# A nanobody against a rhamnogalacturonan lyase domain-containing protein

The starting design is a 122-residue nanobody set against a rhamnogalacturonan lyase domain-containing protein from Chitinophagaceae.

Target, possibly a single domain: MKQMKMTALALGVMTAGLFAFRGLDTGSIKGTVSPADGAVQAWALSATDTAKAAINNGAFEITNVKPGDYRLIIEAKAPYKNQAKEGVSVKDNAATDVGEIKLEK

Starting binder: EVQLVESGGGVVQPGGSLRLSCAASGFTSPPTFMYWYRQAAGIERELIASITRSGRIYYVDSVKGRFTISRDNSENTMYLQMNSLRAEDTGLYYCARFVADLRSSDPVKKYWGQGTLVTVSS

Folding the sequences together gives this model.
């Protein structure tokens, strides 16, 4: 009956393996709006996922989204209009930056 | 008033088939996405299939090859043909629609049906 201590090799392999799995399933969508206080939420909509994030000081990042093609909707405040951006592609373990969205009245 | 109503659930043996329907009424805009979700006891709802207005289809791996989503030409009824059913397919099946209206102060709404129960047991 033997109790073996698997110290360096087993710990390194198990830790790296678990970390890699958690990083492969989702990506994110980020961007900004102008003026910074003109919008309240960003929405990402696709066949595979729906997600949202608040817009804080004109910046947003929608995290934990599955890979796919998204329609991004910016929920604006009056007097600004809501906007949509088509064709926002999300890939595993990557952020998609849509840049600055200039709100219109 | 907006409604989604599922039907076609029931009790079947493993290997059997069922066809679910989702009838929609009261919608004024065509949906971009239509979804089937499933909820097993003690688990959160999971997306299992979707279809877009243009006809693009998604399935999760656990149902791919066994389930087929479709819709009629009017886009008022969506279907889920379920073949080769397994015990783990047991659950409450919901349809859902996403409606976006950029003129609304609440520009994104998701609507749910009440669910239809599917039980796969030997």
């Amino acid at each position: 009956m033997k109790q073996m201590k698997m110290t360096a090799l087993a710990l390194g392999v198990m830790t790296a393996g678990l970390f890699a799995f958690r990083g492969l399933d989702t990506g994110s969508i980020k961007g900004t709006v102008s003026p910074a206080d003109g919008a309240v939420q960003a929405w990402a909509l696709s066949a595979t996922d729906t997600a949202k994030a608040a817009i804080n000081n004109g910046a947003f990042e929608i995290t934990n989204v599955k890979p796919g093609d998204y329609r991004l909707i910016i929920e604006a405040k009056a007097p600004y209009k809501n906007q949509a951006k088509e064709g926002v592609s999300v890939k595993d373990n990557a952020a998609t930056d849509v840049g600055e969205i200039k709100l219109e009245k | 008033e907006v409604q989604l109503v599922e039907s076609g659930g029931g009790v079947v043996q493993p290997g059997g088939s069922l066809r679910l329907s989702c009838a929609a009424s009261g919608f004024t805009s065509p949906p971009t996405f239509m979804y089937w979700y499933r909820q097993a006891a003690g688990i959160e709802r999971e997306l299992i299939a979707s279809i877009t207005r243009s006809g693009r289809i998604y399935y999760v791996d656990s149902v791919k090859g066994r389930f087929t989503i479709s819709r009629d030409n009017s886009e008022n009824t969506m279907y889920l043909q379920m073949n080769s059913l397994r015990a783990e397919d047991t659950g409450l099946y919901y349809c859902a629609r996403f409606v976006a209206d950029l003129r609304s102060s609440d520009p994104v709404k998701k609507y749910w049906g009440q669910g239809t129960l599917v039980t796969v047991s030997s």

All structures and binding effects here are computed rather than measured, and may be mistaken. Numbering runs sequentially along each chain, not by an antibody scheme.

The binder's CDR3 lays F98, L102, P107 and V108 across target strands bearing the hydrophobic W43, L45 and I73, while its backbone hydrogen-bonds to target N82. Binder F33, Y35, L47, S50 and Y58 meet the target's S46–T48 loop. Binder R56 forms a salt bridge with target D69, and binder K110 a hydrogen bond with target T50.

Each step mutates the parent, the best binder so far, and only an improvement is carried forward.

## Step 1. Position 102

Should the binder carry L to G at position 102, its affinity is predicted to fall. The leucine rests against target I73, N82 and A84. Glycine removes that side chain and probably loosens CDR3, although the variant cannot be placed reliably enough to tell.

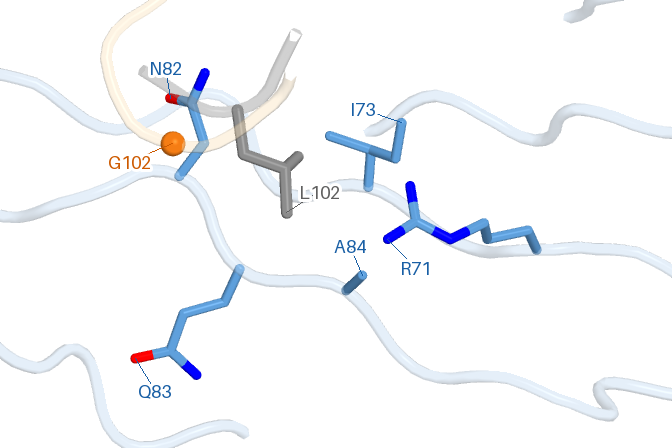
L to G at position 102 near target I73, N82 and A84, with the old side chain gray, the new orange and target residues blue throughout the close-ups. The close-ups each come from a single predicted structure, whose polar contacts are dashed; a bond that most other predictions lack is treated as absent in the text.

## Step 2. Position 33

With F to V at position 33, the modelled interaction is essentially unaffected, and the parent stays. This CDR1 phenylalanine covers target L45, S46 and A47, whereas valine reaches only A47. Binder Y35, F98 and P107 also lose contacts, but new packing by binder T32, T52 and A100 may compensate.

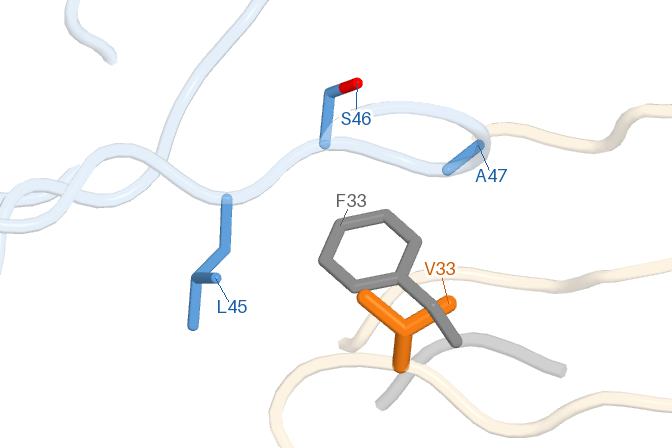
F to V at position 33, beside target L45, S46 and A47.

## Step 3. Position 52

The form with T to F at position 52 is predicted to perform on a par with the parent. In CDR2, threonine grazes target A47 and phenylalanine packs against it. An alanine may offer too little surface to reward the ring.

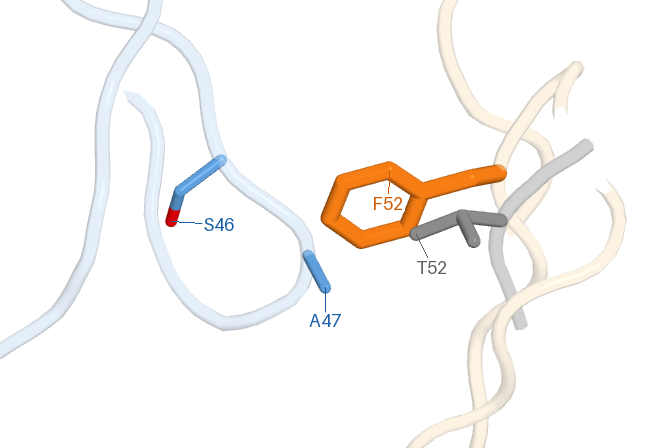
T to F at position 52, beside target S46 and A47.

## Step 4. Position 107

For P to K at position 107, the computed effect on binding is unfavorable. Proline sits against target I73, E75 and N82, while the lysine variant has no dependable placement. A compact ring that stiffens CDR3 may matter more than a positive charge near E75.

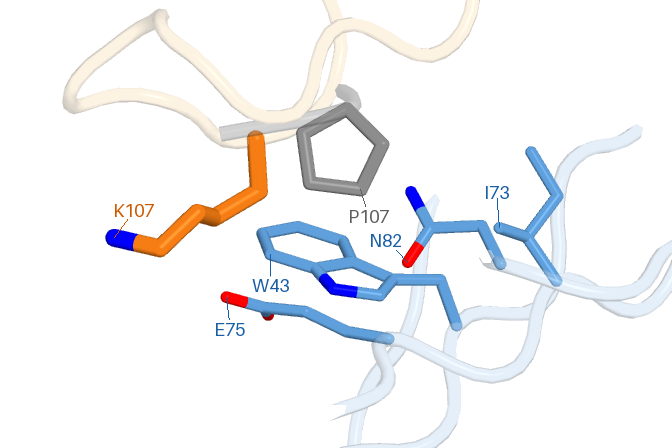
P to K at position 107, with target W43, I73, E75 and N82.

## Step 5. Positions 32 and 108

Given T to D at position 32 and V to P at position 108, predicted affinity rises sharply, and this variant becomes the parent. In CDR1, threonine only brushes target R71, whereas aspartate forms a salt bridge with it and packs against both R71 and target L45. In CDR3, proline keeps valine's contact with target W43 but trades L45 and I73 for E75.

Binder A100 takes over from P107 against target I73. Binder D101 and S104 gain backbone hydrogen bonds to target N82, while binder L102 and Y35 each lose a hydrogen bond. Charge pairing and a stiffer loop are both plausible causes, but their shares cannot be separated.

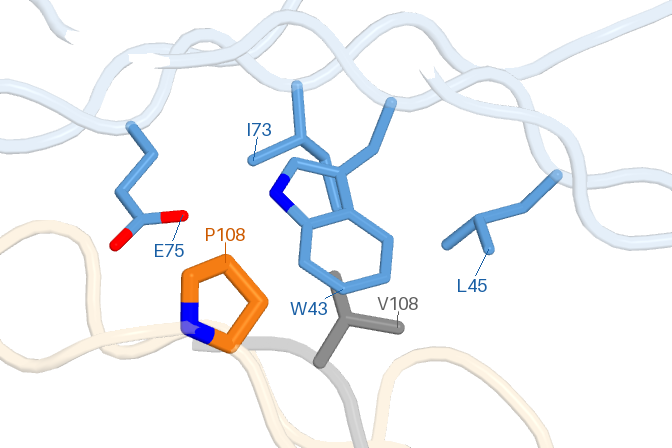
V to P at position 108, with target W43, L45, I73 and E75.

## Step 6. Positions 98 and 103

With F to Y at position 98 and R to Y at position 103, the modelled interaction suffers. The ring at 98 keeps target L45 but exchanges W43 for T50, and binder P108 gains target I73. Either residue at 103 scarcely reaches target K81. A hydroxyl at 98 may suit the hydrophobic patch poorly, though neither mutation is tested alone.

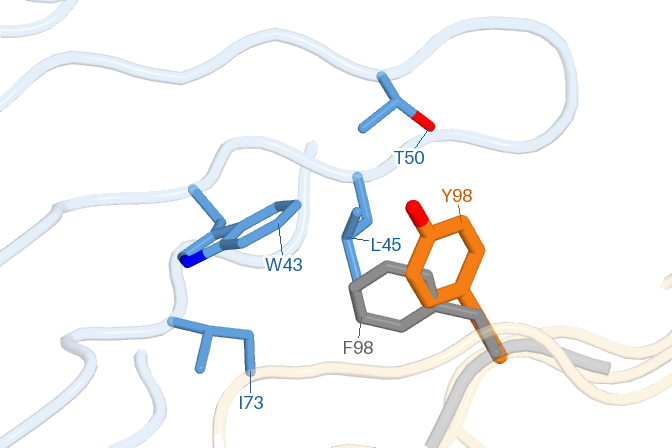
F to Y at position 98, with target W43, L45, T50 and I73.

## Step 7. Position 35

The form with Y to P at position 35 is expected to bind less well than the parent. Tyrosine's light touch on target A47 disappears, and binder F33 leaves target L45, although binder R56 gains a salt bridge to target D69. Proline, lacking a backbone NH, may disturb the strand supporting CDR1.

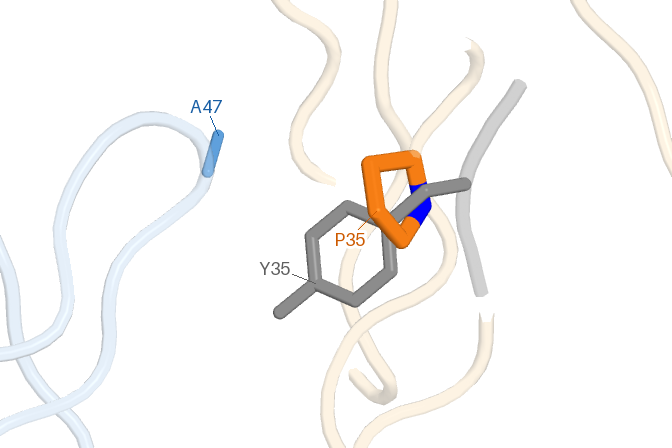
Y to P at position 35, near target A47.

## Step 8. Position 106

For D to N at position 106, the computed effect on binding is neutral. Both residues hydrogen-bond to target N82 through their backbone, which probably explains why the side chain's charge is dispensable.

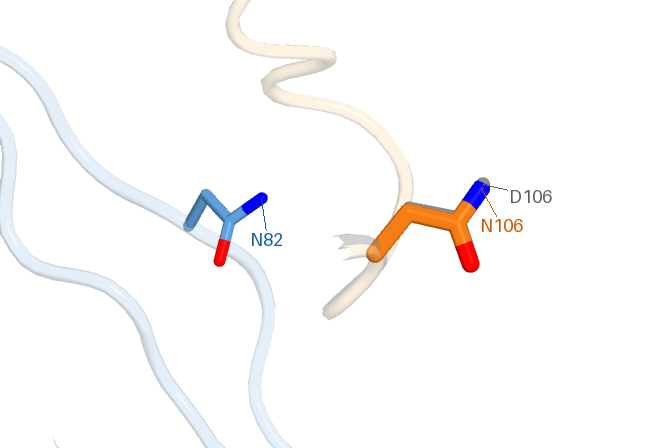
D to N at position 106, beside target N82.

## Step 9. Position 104

Should the binder carry S to W at position 104, its affinity is expected to drop. The backbone hydrogen bonds to target N82 persist, and binder R56 gains a salt bridge with target D69, so the contacts do not explain the loss. Tryptophan's bulk may strain the loop.

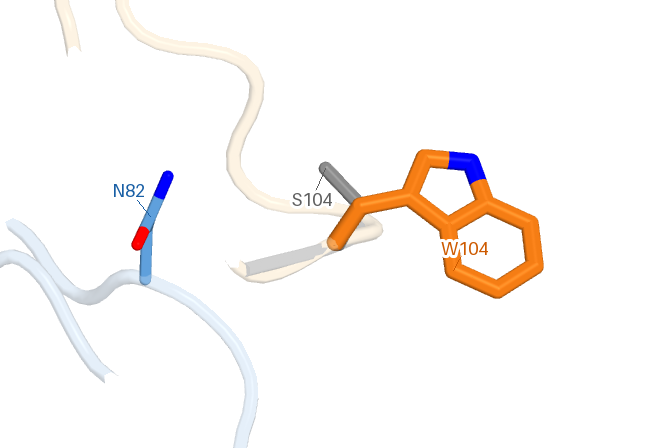
S to W at position 104, beside target N82.

## Step 10. Position 100

With A to M at position 100, the predicted interaction suffers greatly. Alanine fits against target I73. Methionine reaches target N82 as well, but binder D32 loses its packing on target L45. The longer chain may wedge apart surfaces that a methyl group allows to meet.

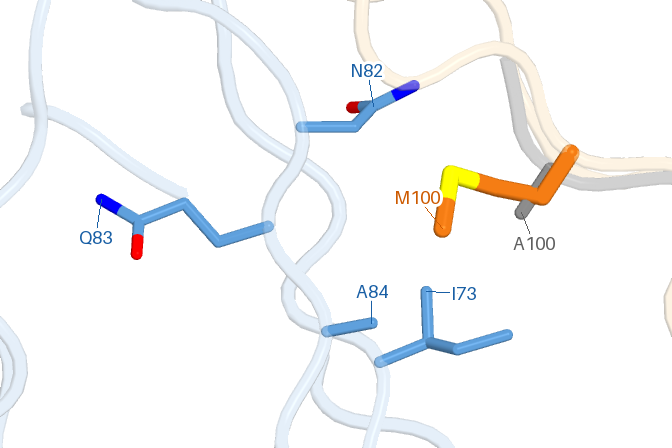
A to M at position 100, with target I73, N82, Q83 and A84.

## Step 11. Positions 100 and 108

The form with A to I at position 100 and P to Y at position 108 is predicted to perform far worse than the parent. The alanine contacts target I73 and the proline target W43 and E75, but no trustworthy arrangement emerges for their replacements. Both are larger, which suggests crowding at either site or both.

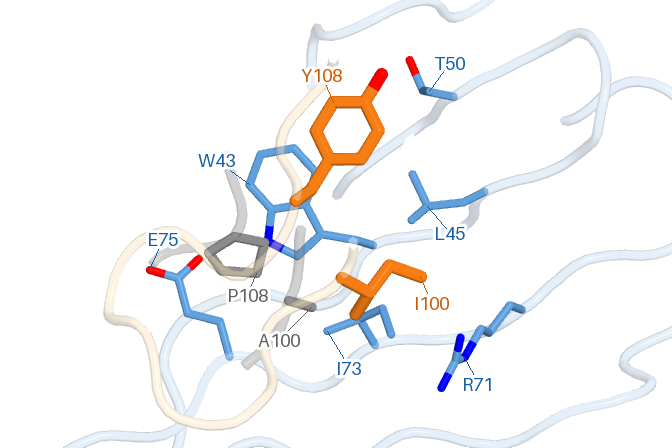
A to I at position 100 and P to Y at position 108, with target W43, L45, I73 and E75.

## Step 12. Position 103

For R to Q at position 103, the predicted effect on binding is negligible. Both side chains only skim target K81, so removing the positive charge probably relieves little repulsion.

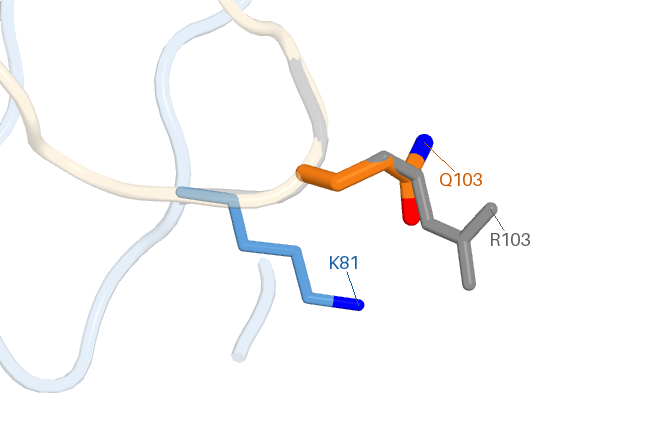
R to Q at position 103, near target K81.

## Step 13. Positions 103 and 108

Given R to Y at position 103 and P to G at position 108, computed affinity falls steeply. Tyrosine now leans on target K81, but glycine replaces proline's packing on target W43 and E75 with faint contacts to W43, L45 and T50.

The binder shifts. Its D32 loses target L45 and the R71 salt bridge and approaches the like-charged target E86, while its F98 leaves target W43. New hydrogen bonds from binder Y35 and D106 do not make up the difference. A more flexible CDR3 is a plausible cause, though the tyrosine may contribute.

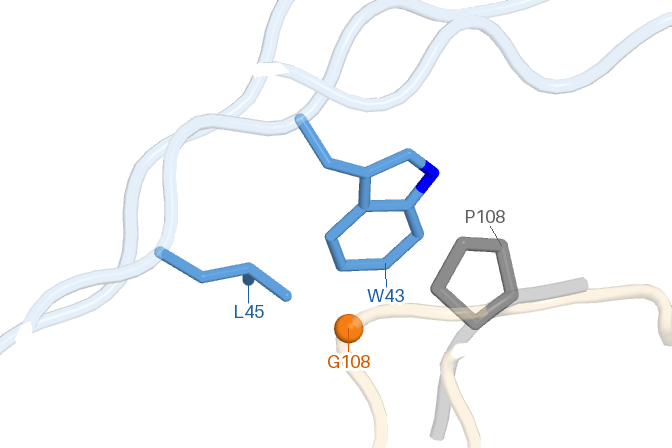
P to G at position 108 near target W43 and L45, with the parent overlaid on the new pose.

## Step 14. Positions 53 and 105

With R to E at position 53 and S to Q at position 105, the modelled interaction weakens. In CDR2, glutamate turns a like-charge encounter with target R71 into a salt bridge, but lies near the negative target E86. Glutamine extends serine's contact with target K77 to A76 and A78, and hydrogen-bonds to the backbone of target Y80. Repulsion, or the cost of ordering a longer side chain, may outweigh these gains.

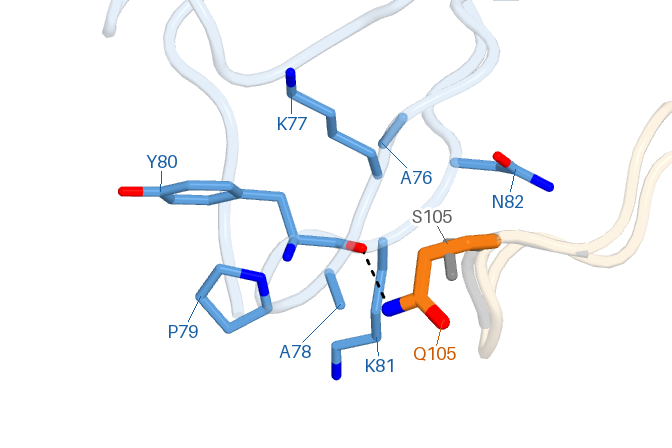
S to Q at position 105, along target A76 through N82.

## Step 15. Positions 102 and 105

The form with L to Q at position 102 and S to Y at position 105 is expected to bind far less well than the parent. Leucine lies on target N82, Q83 and A84, whereas glutamine makes only glancing contacts. Tyrosine exchanges target K77 for the stretch from A78 to K81. Lost leucine packing would agree with step 1, but either mutation could be responsible.

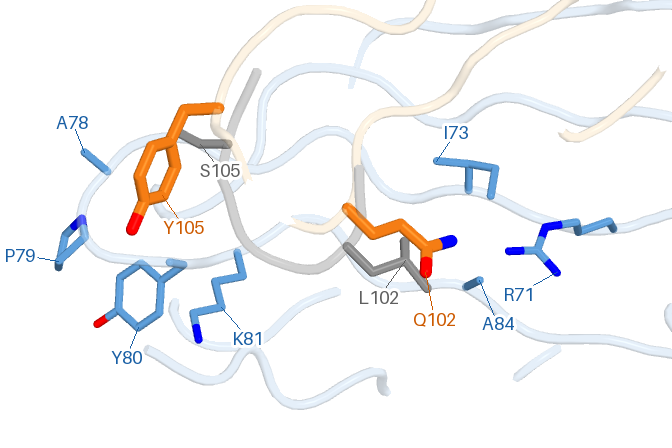
L to Q at position 102 and S to Y at position 105, with target I73, A78 through K81, and A84.

## Step 16. Positions 101 and 105

For D to S at position 101 with S to N at position 105, the computed effect on binding is adverse. Position 101 keeps its backbone bond to target N82. Asparagine retains target K77 and adds a hydrogen bond to the backbone of target Y80. These contacts leave the decline unexplained.

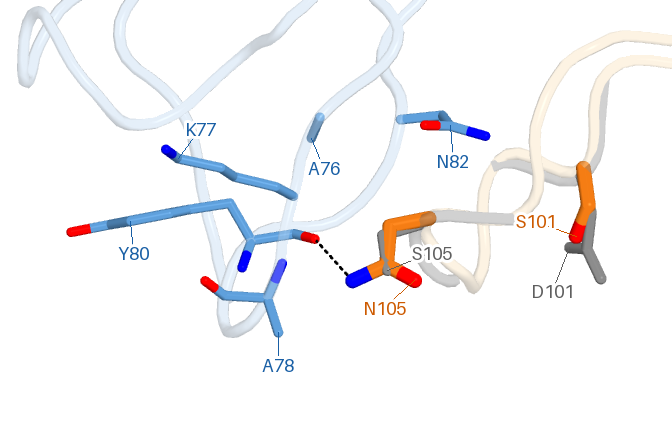
D to S at position 101 and S to N at position 105, with target K77, Y80 and N82.

## Step 17. Position 33

Should the present parent carry F to V at position 33, its affinity is predicted to rise, and the variant becomes the new parent. Valine only brushes target L45, S46 and A47, where phenylalanine packs, while binder R56 gains packing and a salt bridge with target D69. The same mutation is neutral in step 2, so the smaller residue may help the binder settle once D32 and P108 are present.

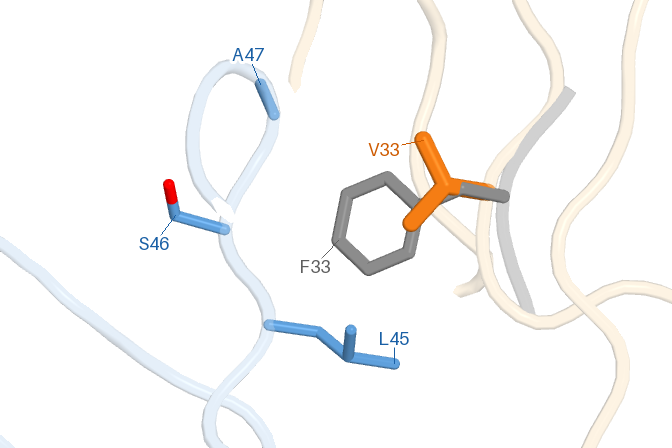
F to V at position 33, beside target L45, S46 and A47.

## Step 18. Positions 98 and 105

With F to Y at position 98 and S to F at position 105, the predicted interaction suffers. As in step 6, tyrosine gives up target W43 for T50. Phenylalanine adds target A78 to serine's contacts with A76 and K77. The repeated loss of W43 casts suspicion on the tyrosine without isolating it.

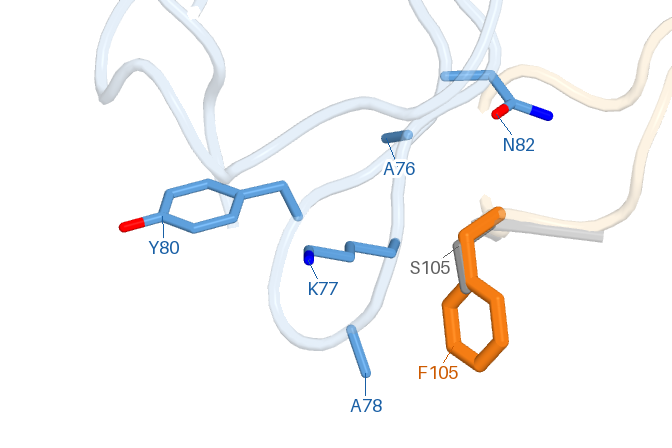
S to F at position 105, with target A76, K77, A78, Y80 and N82.

## Step 19. Position 104

The form with S to G at position 104 is modelled as binding about as well as the parent, which is retained. Glycine preserves the backbone hydrogen bonds to target N82, suggesting that serine's hydroxyl adds little.

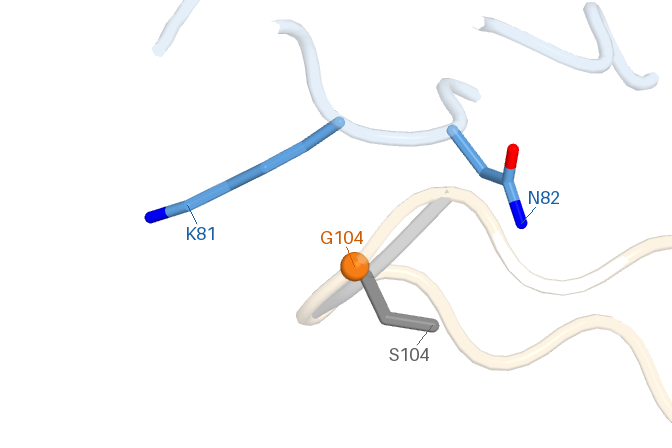
S to G at position 104, beside target K81 and N82.

## What the target wants

The best design comes from step 17 and is predicted to bind far better than the start. It carries T to D at position 32, F to V at position 33 and V to P at position 108.

Final binder: EVQLVESGGGVVQPGGSLRLSCAASGFTSPPDVMYWYRQAAGIERELIASITRSGRIYYVDSVKGRFTISRDNSENTMYLQMNSLRAEDTGLYYCARFVADLRSSDPPKKYWGQGTLVTVSS

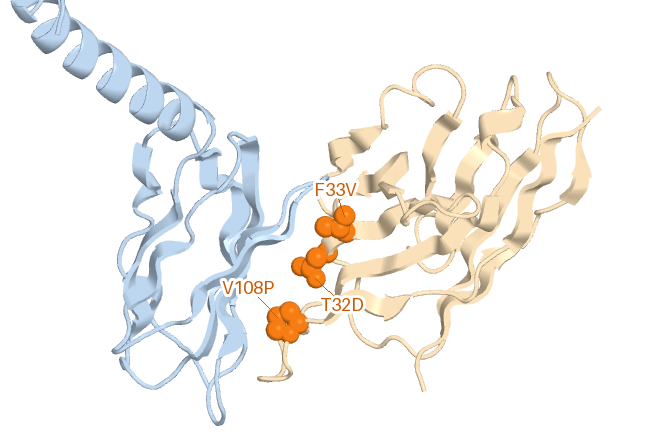
The final complex, with the target pale blue, the binder pale orange and side chains that differ from the start as orange spheres.

The predictions favor a closely fitted, nonpolar CDR3 face: F98 on target W43 and L45, a small A100 on target I73, L102 on target N82 through A84, and prolines at 107 and 108 over target E75, with P108 also reaching W43. Binder positions 101, 104 and 106 hold target N82 through their backbones. Serine or glycine serves at 104, and aspartate or asparagine at 106.

Outside CDR3, they favor an acidic D32 facing target R71, tested only alongside P108, and in that setting a compact V33. Binder L47, S50, T52 and Y58 line target A47 and T48. Binder R56 pairs with target D69, although that bridge also appears in poorer variants.

The predictions argue against bulk at 100 or 104, proline at 35, and giving up L102 or P107. Replacing P108, placing tyrosine at 98 and enlarging S105 also look unfavorable, on the evidence of paired mutations only. On this surface, added contacts alone are a poor guide to predicted affinity.